# Side-chain edits in a nanobody designed against HitA

The target is the HitA protein from Betaproteobacteria: MTDCIFCKIVSKDIPASIVYEDDDMVCFKDINPSAPVHLLLIPKTHFDSLAHAKPEHEALLGKMMMKVPQIAADNGLANGFKTQINTGKGGGQEVFHLHIHILGRPA

The starting nanobody, numbered sequentially like the target: EVQLVESGGGLVQPGGSLTLSCAASGFSISTYLMAWYRQAPGKKRELVAYIDIRGNTDYMKSVKGRFTISRDNAKNSVYLQMNSLRAEDTAVYYCAAINIRRNLLYWGQGTLVTVSS

The two are predicted to dock like this:
């Protein structure tokens, strides 16, 4: 729905601390981090979760996953990082726009 | 009940100064990114400045060096110091509170700033 706050970040209707952006995705800092570095990587195209992915999202998800190491390294996580996708309320998902958590402690 | 109430707007001459205030009630701003937006008649609303929960700030290019955003979590308030005002700064200014993790966005009702000779 049009009240998705992540969609509003994509459209620049609300600000975020953006660390990476291209035609397909945007990555920004979590305002309530659970690690010293906590980033959220989201597609510009809205779908609610990994369980809602359709065949047309295959290339997008591949591009996003391939970008994660570069984003992590550029943000101090070259020695390692956690990549996490929460799916559904039972998986701890709080915002229903697919997002990849990138977490770690800089070396 | 959640509210954001802006104040401090008014008529000011070019080169003058104003301080806008935004008082929040019904929630604590300490976990919110706070922002000021403005909308001139017939124009799209635009982001003016924001301050995150750690105190980091950013500004639109045309106001950088002239405007300063600040927050006082103890008073549950956010401020916009506007110096060296120009006619193009004339707009309704809105305070916003944003908690991305919880998918929450609150808006104030706005305060009018008119910069005119």
């Amino acid at each position: 729905m049009t009240d998705c706050i992540f969609c509003k970040i994509v459209s620049k209707d609300i600000p975020a601390s953006i660390v990476y952006e291209d035609d397909d995705m945007v990555c920004f800092k979590d305002i309530n981090p659970s690690a010293p570095v906590h980033l959220l990587l989201i597609p510009k195209t809205h779908f609610d979760s990994l369980a809602h992915a359709k065949p047309e999202h295959e290339a997008l998800l591949g591009k996003m996953m391939m970008k994660v190491p570069q984003i992590a390294a550029d943000n101090g996580l070259a020695n390692g990082f956690k990549t996490q996708i929460n799916t559904g309320k039972g998986g701890g998902q709080e915002v229903f726009h697919l997002h990849i958590h990138i977490l770690g402690r800089p070396a | 009940e959640v509210q954001l109430v802006e104040s401090g707007g008014g008529l000011v001459q070019p080169g003058g100064s104003l301080t806008l205030s935004c008082a929040a009630s019904g929630f604590s701003i300490s976990t919110y990114l706070m922002a000021w937006y403005r909308q001139a008649p017939g124009k799209k609303r635009e982001l003016v400045a924001y301050i995150d929960i750690r105190g980091n700030t950013d500004y639109m290019k045309s106001v950088k060096g002239r405007f300063t955003i600040s927050r006082d979590n103890a008073k549950n308030s956010v401020y916009l110091q506007m110096n060296s005002l120009r006619a193009e700064d004339t707009a309704v200014y809105y305070c916003a509170a944003i908690n991305i993790r919880r998918n929450l966005l609150y808006w104030g009702q706005g305060t009018l700033v008119t910069v005119s000779s």

All structures and outcomes here are computed predictions, and none has been checked by experiment.

1. The first variant makes Tyr50Met in the starting design, our initial template, where this CDR2 tyrosine rests against target Pro15. The modelled interface deteriorates. The variant has no reliable pose, so its contacts cannot be read. Aromatic rings stack well on proline, and a flexible methionine probably cannot replace that flat face.

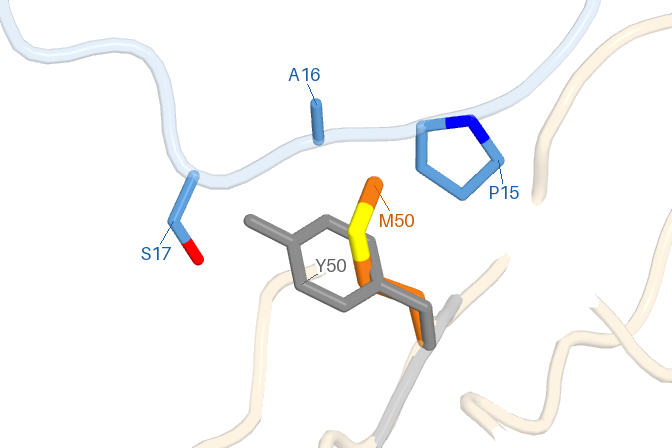
Tyr50Met is laid onto the template's pose near target Pro15, Ala16 and Ser17, with the old side chain gray, the new one orange and target residues blue. These views use one predicted model apiece and draw its polar contacts as dashes; some don't hold up in repeat predictions, and the text doesn't count them.

2. Ile53Phe+Ile98Gly changes a CDR2 isoleucine lying against target Ile31 and a CDR3 isoleucine covering target Ile14 and Pro15. The modelled interface deteriorates, and the nanobody cannot be placed with confidence. Glycine may leave a cavity and loosen the loop, or the phenyl ring may crowd target Ile31.

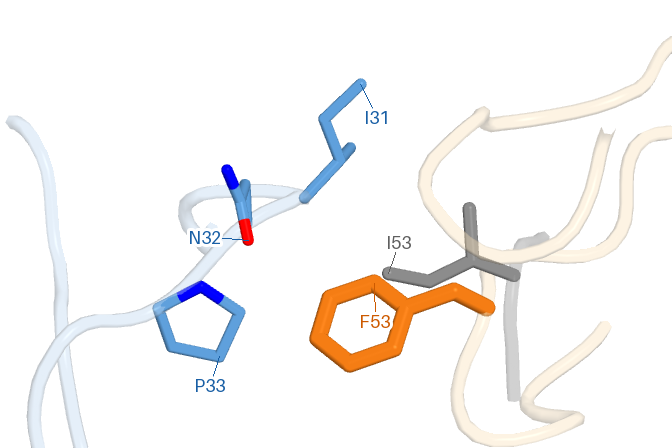
Ile53Phe is shown beside target Ile31, Asn32 and Pro33.

3. Next comes Asn99Val+Ile100Leu in CDR3. Asn99 leans on target Ile31, while Ile100 sits among target Ile5, Phe6, Ile9 and Phe28. With this pair the modelled interface deteriorates, leaving no dependable pose. Leucine is about as hydrophobic as isoleucine, so shape may matter in this patch, although losing the neighbouring amide could equally be responsible.

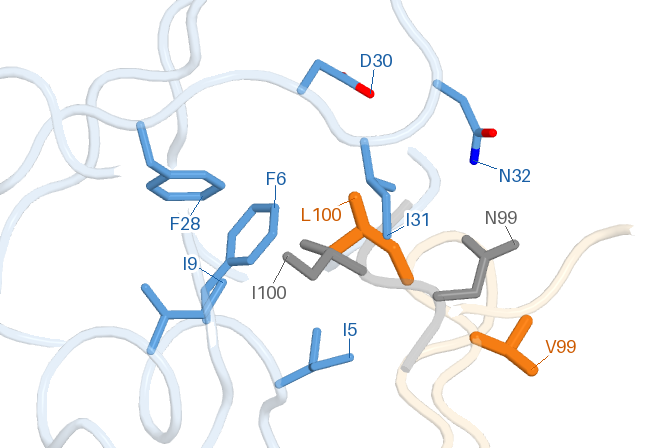
Asn99Val+Ile100Leu appears with target residues including Ile5, Phe6, Ile9, Phe28 and Ile31.

4. Leu33Phe+Leu104Gly replaces a CDR1 leucine that meets target Pro15 and a CDR3 leucine that only grazes target Ile5. The modelled interface deteriorates. No convincing pose emerges; the ring could be too bulky beside the proline, or glycine could make CDR3 too mobile.

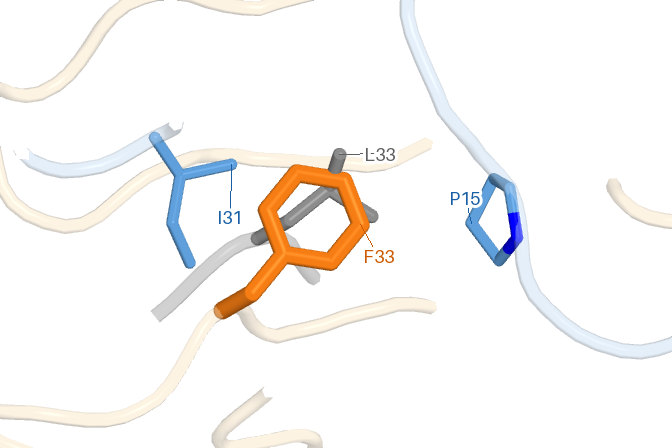
Leu33Phe is drawn with target Pro15 and Ile31.

5. In Leu33Arg+Asn99Leu, the outgoing side chains contact target Pro15 and Ile31, respectively. Here too the modelled interface deteriorates, and the docking is uncertain. A charge is plausibly costly against the nonpolar proline ring, while leucine gives up the amide's capacity to hydrogen-bond.

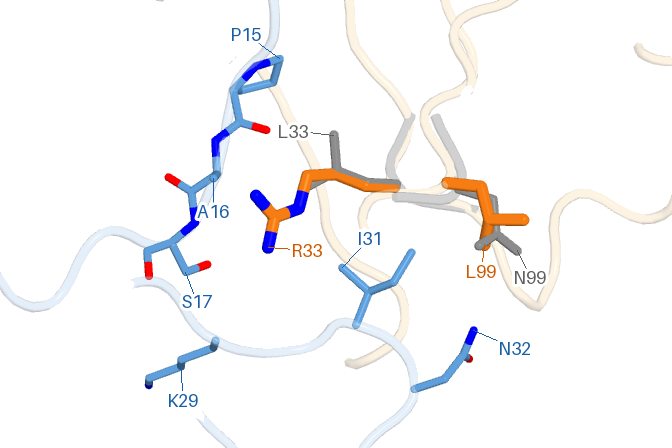
Leu33Arg+Asn99Leu is overlaid on the template's pose, near target Pro15, Lys29, Ile31 and Asn32.

6. Asp52Ile+Ile98Glu removes a CDR2 carboxylate that brushes target Ser17 and introduces one where Ile98 meets target Ile14 and Pro15. The modelled interface deteriorates, with no trustworthy pose to inspect. Burying glutamate against nonpolar side chains is a likely penalty, though its effect cannot be separated from that of Asp52Ile.

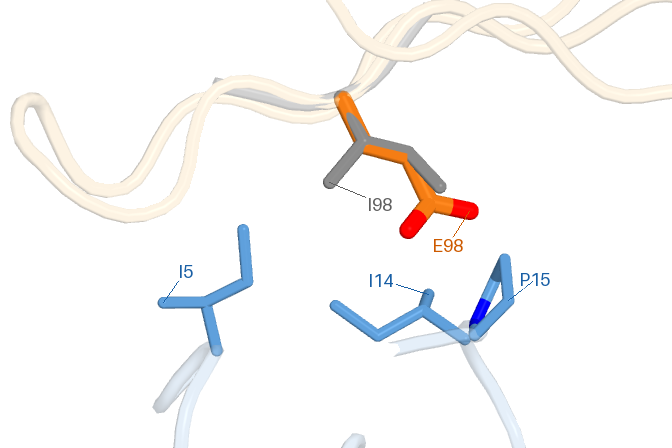
Ile98Glu is superimposed on the template's pose beside target Ile5, Ile14 and Pro15.

7. Thr31Ile+Arg101Ser pairs a CDR1 edit with one in CDR3. Binder Thr31 skims target Ile31 and Asn32, whereas Arg101 forms salt bridges with target Asp30 and Glu94 and hydrogen-bonds to the backbone of Asn32. The modelled interface improves greatly, and this variant becomes the template. Ser101 hydrogen-bonds to target Asp30, binder Asn99 gains a hydrogen bond to target Asn32, and the new isoleucine stays peripheral. Besides the salt bridges, the binder loses the packing of Ile98 on target Pro15 and of Ile100 on target Phe6, and the bond from Asn103 to the backbone of target Ile5. Perhaps serine lets CDR3 settle more comfortably than a long arginine does, but either edit may contribute.

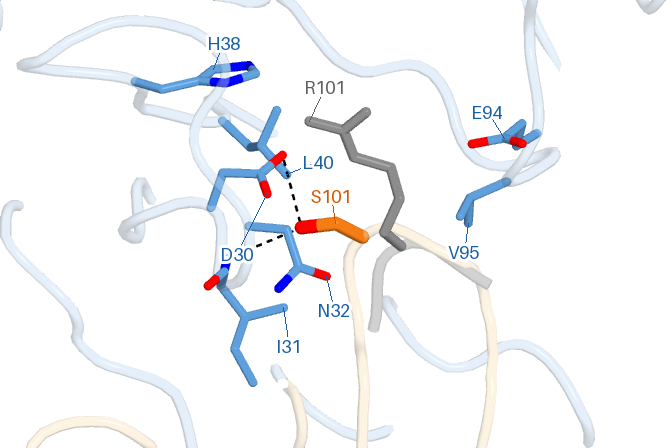
Arg101Ser is shown among target residues including Asp30, Asn32, Glu94 and Val95.

8. On the new template, Leu33Val+Ile98Met alters side chains touching target Pro15 and Ile14, respectively. The modelled interface deteriorates sharply, and no pose is well defined. Both replacements are hydrophobic, which suggests that fit matters too: valine has less reach than leucine, and methionine lacks isoleucine's rigid branching.

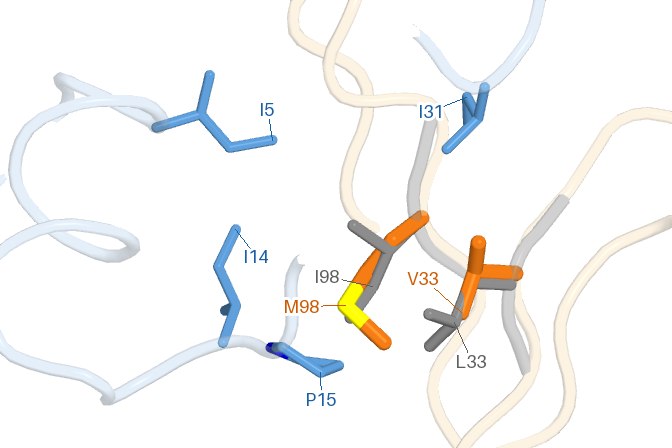
Leu33Val+Ile98Met is drawn with target Ile5, Ile14, Pro15 and Ile31.

9. Ile31Tyr+Ser101Phe puts aromatic rings in place of binder Ile31, at the fringe of target Ile31 and Asn32, and the serine bonded to target Asp30. A large deterioration of the modelled interface follows, without a credible pose. Phenylalanine cannot make serine's hydrogen bond and probably crowds the carboxylate; the tyrosine's share is unknown.

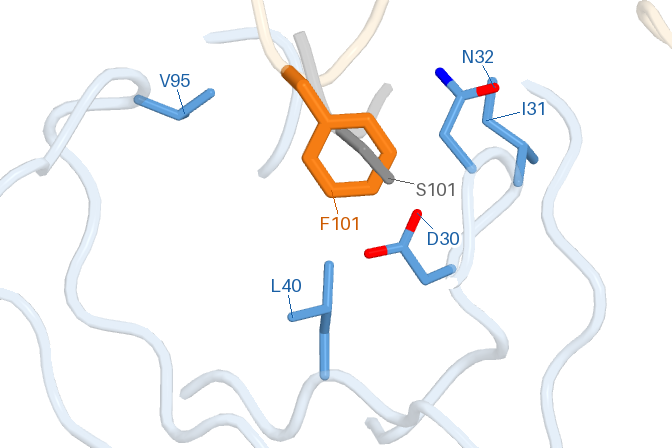
Ser101Phe appears beside target Asp30, Ile31, Asn32, Leu40 and Val95.

10. Ile98Val+Leu104Lys shortens the side chain resting on target Ile14 and adds a charge where leucine grazes target Ile5. The modelled interface deteriorates. Val98 makes only glancing contact with target Ile5, Ile14 and Ile31, and Lys104 remains at the edge of Ile5. Looser packing at position 98 is the visible change and a plausible cause, though the lysine may also cost something.

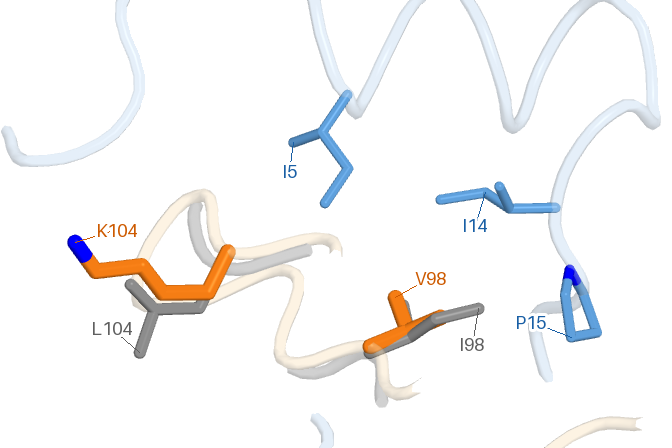
Ile98Val+Leu104Lys is shown with target Ile5, Ile14 and Pro15.

11. Asn103Asp is a single CDR3 edit to a residue that lies against target Ile5 and Val95 in the template. The modelled interface improves, and the edit is carried forward. Asp103 only brushes target Ile5, Glu94 and Val95. Lighter contact and a nearby acidic residue do not explain the gain; an effect on the loop's own conformation is possible.

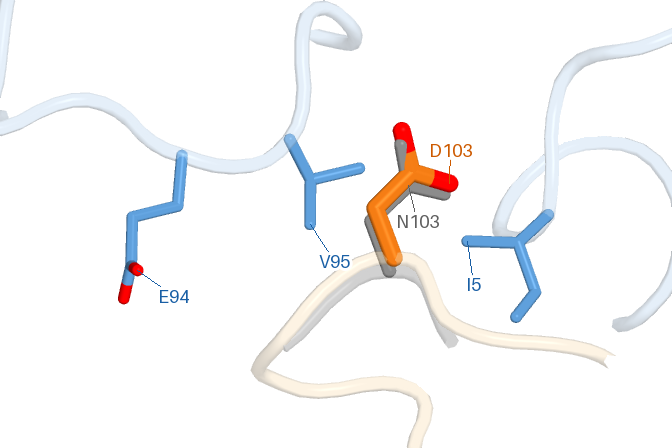
Asn103Asp is drawn beside target Ile5, Glu94 and Val95.

12. Ile53Thr+Arg54Leu changes adjacent CDR2 residues, the first lying on target Ile31 and the second making no lasting contact with the target. The modelled interface improves, so both edits enter the template. Thr53 still meets target Ile31, and Leu54 finds no steady partner. Threonine's similar branching probably preserves the packing, but the contacts reveal neither the source of the gain nor which edit supplies it.

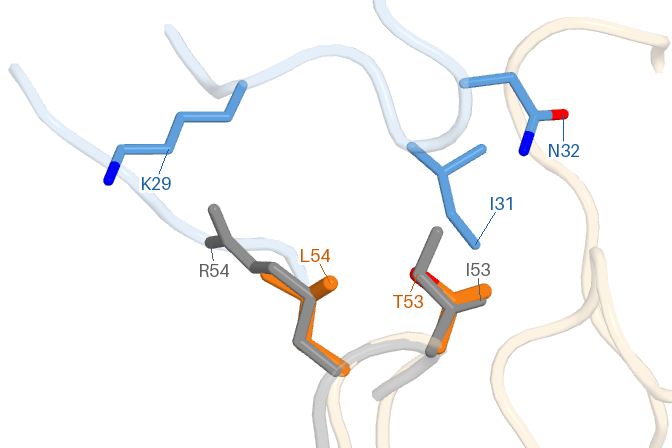
Ile53Thr+Arg54Leu appears with target Lys29, Ile31 and Asn32.

13. Leu33Tyr+Ser101Thr enlarges both the leucine on target Pro15 and the serine bonded to target Asp30. The modelled interface deteriorates severely, and the nanobody's placement becomes unreliable. Threonine keeps a hydroxyl, so its extra methyl may not fit, or the fault may lie with tyrosine crowding the proline.

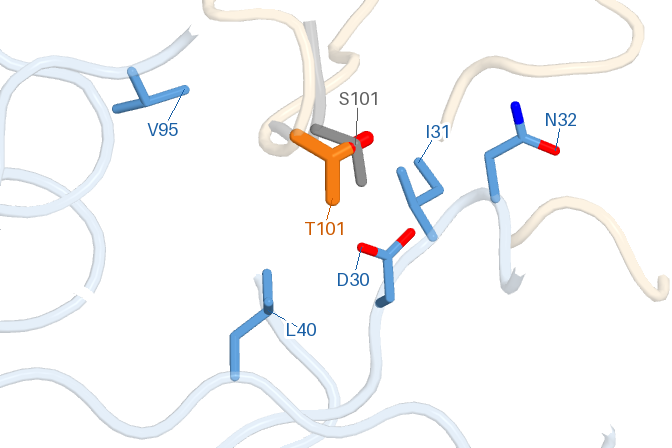
Ser101Thr is shown near target Asp30, Ile31, Asn32, Leu40 and Val95.

14. Ile31Asn+Thr53Ile makes binder Ile31 polar where it skims target Ile31 and Asn32, and restores isoleucine where Thr53 meets target Ile31. The result is a marked deterioration of the modelled interface. Both new residues keep their predecessors' contacts, which leaves the loss unexplained. Each edit removes a residue introduced in an earlier gain, suggesting that at least one of binder Ile31 and Thr53 matters.

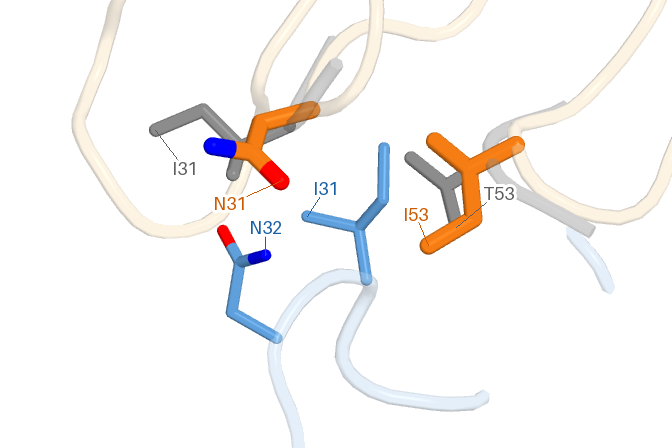
Ile31Asn+Thr53Ile on the binder is drawn against target Ile31 and Asn32.

15. Ile100Trp+Asp103Arg brings two large side chains into CDR3. Ile100 nestles among target Ile5, Ile9, Phe28 and Ile31, while Asp103 lightly touches target Ile5, Glu94 and Val95. The modelled interface deteriorates steeply, with no dependable pose. The indole is probably too big for the hydrophobic patch, and arginine also displaces an aspartate that helps on its own.

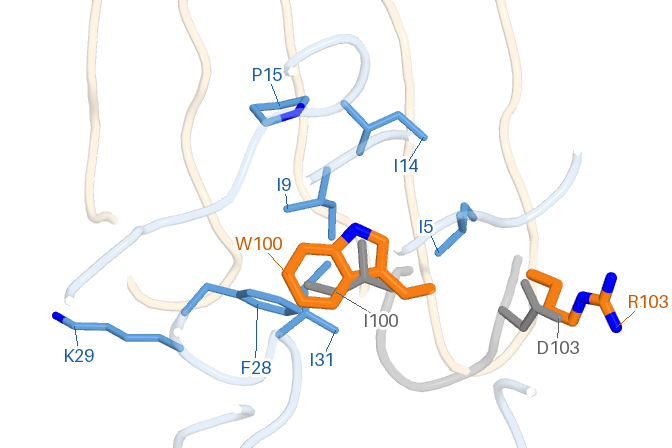
Ile100Trp+Asp103Arg appears among target residues including Ile5, Ile9, Ile14, Phe28 and Ile31.

16. Ile31Lys+Leu104Phe changes two rim positions, binder Ile31 near target Ile31 and Asn32, and binder Leu104 near target Ile5. The modelled interface deteriorates, and the template stands. Lysine and phenylalanine make the same faint contacts, so these offer no explanation. A preference for an aliphatic residue at binder position 31 would fit the variants, but none isolates it.

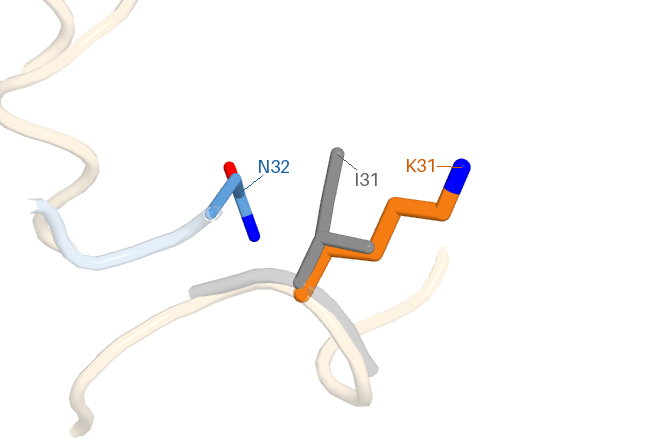
Ile31Lys on the binder is shown beside target Asn32.

The best design is variant 12, which carries Thr31Ile+Ile53Thr+Arg54Leu+Arg101Ser+Asn103Asp. Its modelled interface is greatly improved over the start and is predicted with moderate confidence.

Its sequence is: EVQLVESGGGLVQPGGSLTLSCAASGFSISIYLMAWYRQAPGKKRELVAYIDTLGNTDYMKSVKGRFTISRDNAKNSVYLQMNSLRAEDTAVYYCAAINISRDLLYWGQGTLVTVSS

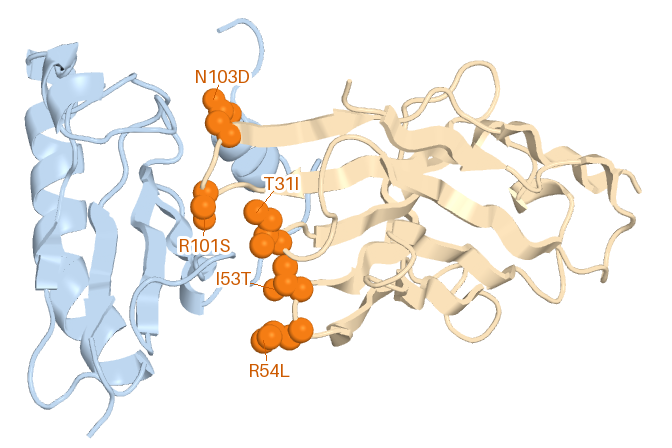
The whole final complex shows the target in pale blue and the binder in pale orange, with side chains that differ from the start as orange spheres.

Against this target, the predictions favor closely fitted hydrophobic packing beside small hydrogen-bonding side chains. Binder Ile100 occupies the patch formed by target Ile5, Ile9, Phe28 and Ile31, and binder Ile98 covers target Ile14. Binder Leu33, Leu47 and Tyr50 gather around target Pro15, with tyrosine preferred to methionine at position 50. Every variant that alters position 33, 98 or 100 fares worse, even with conservative replacements, though always alongside a second edit. The safest reading is to keep these aliphatic shapes and avoid rings, charges or truncation there.

Along the target loop from Asp30 to Asn32, the predictions favor compact polar residues: binder Ser101 bonds to target Asp30, binder Asn99 bonds to target Asn32, and binder Thr53 rests on target Ile31. Larger residues at position 101 occur only in poorer designs, even arginine with its salt bridges, as do nonpolar residues at 99. Binder Tyr37, bonded to the backbone of target Asp13, and binder Leu105, against target Lys8, complete the interface but, like Leu47, are untested.

At the binder's rim, the predictions prefer aspartate to asparagine at 103, while Ile31 and Leu54 are worth keeping with the edits they accompany. Faint contact alone is no reason to treat a position as free to change.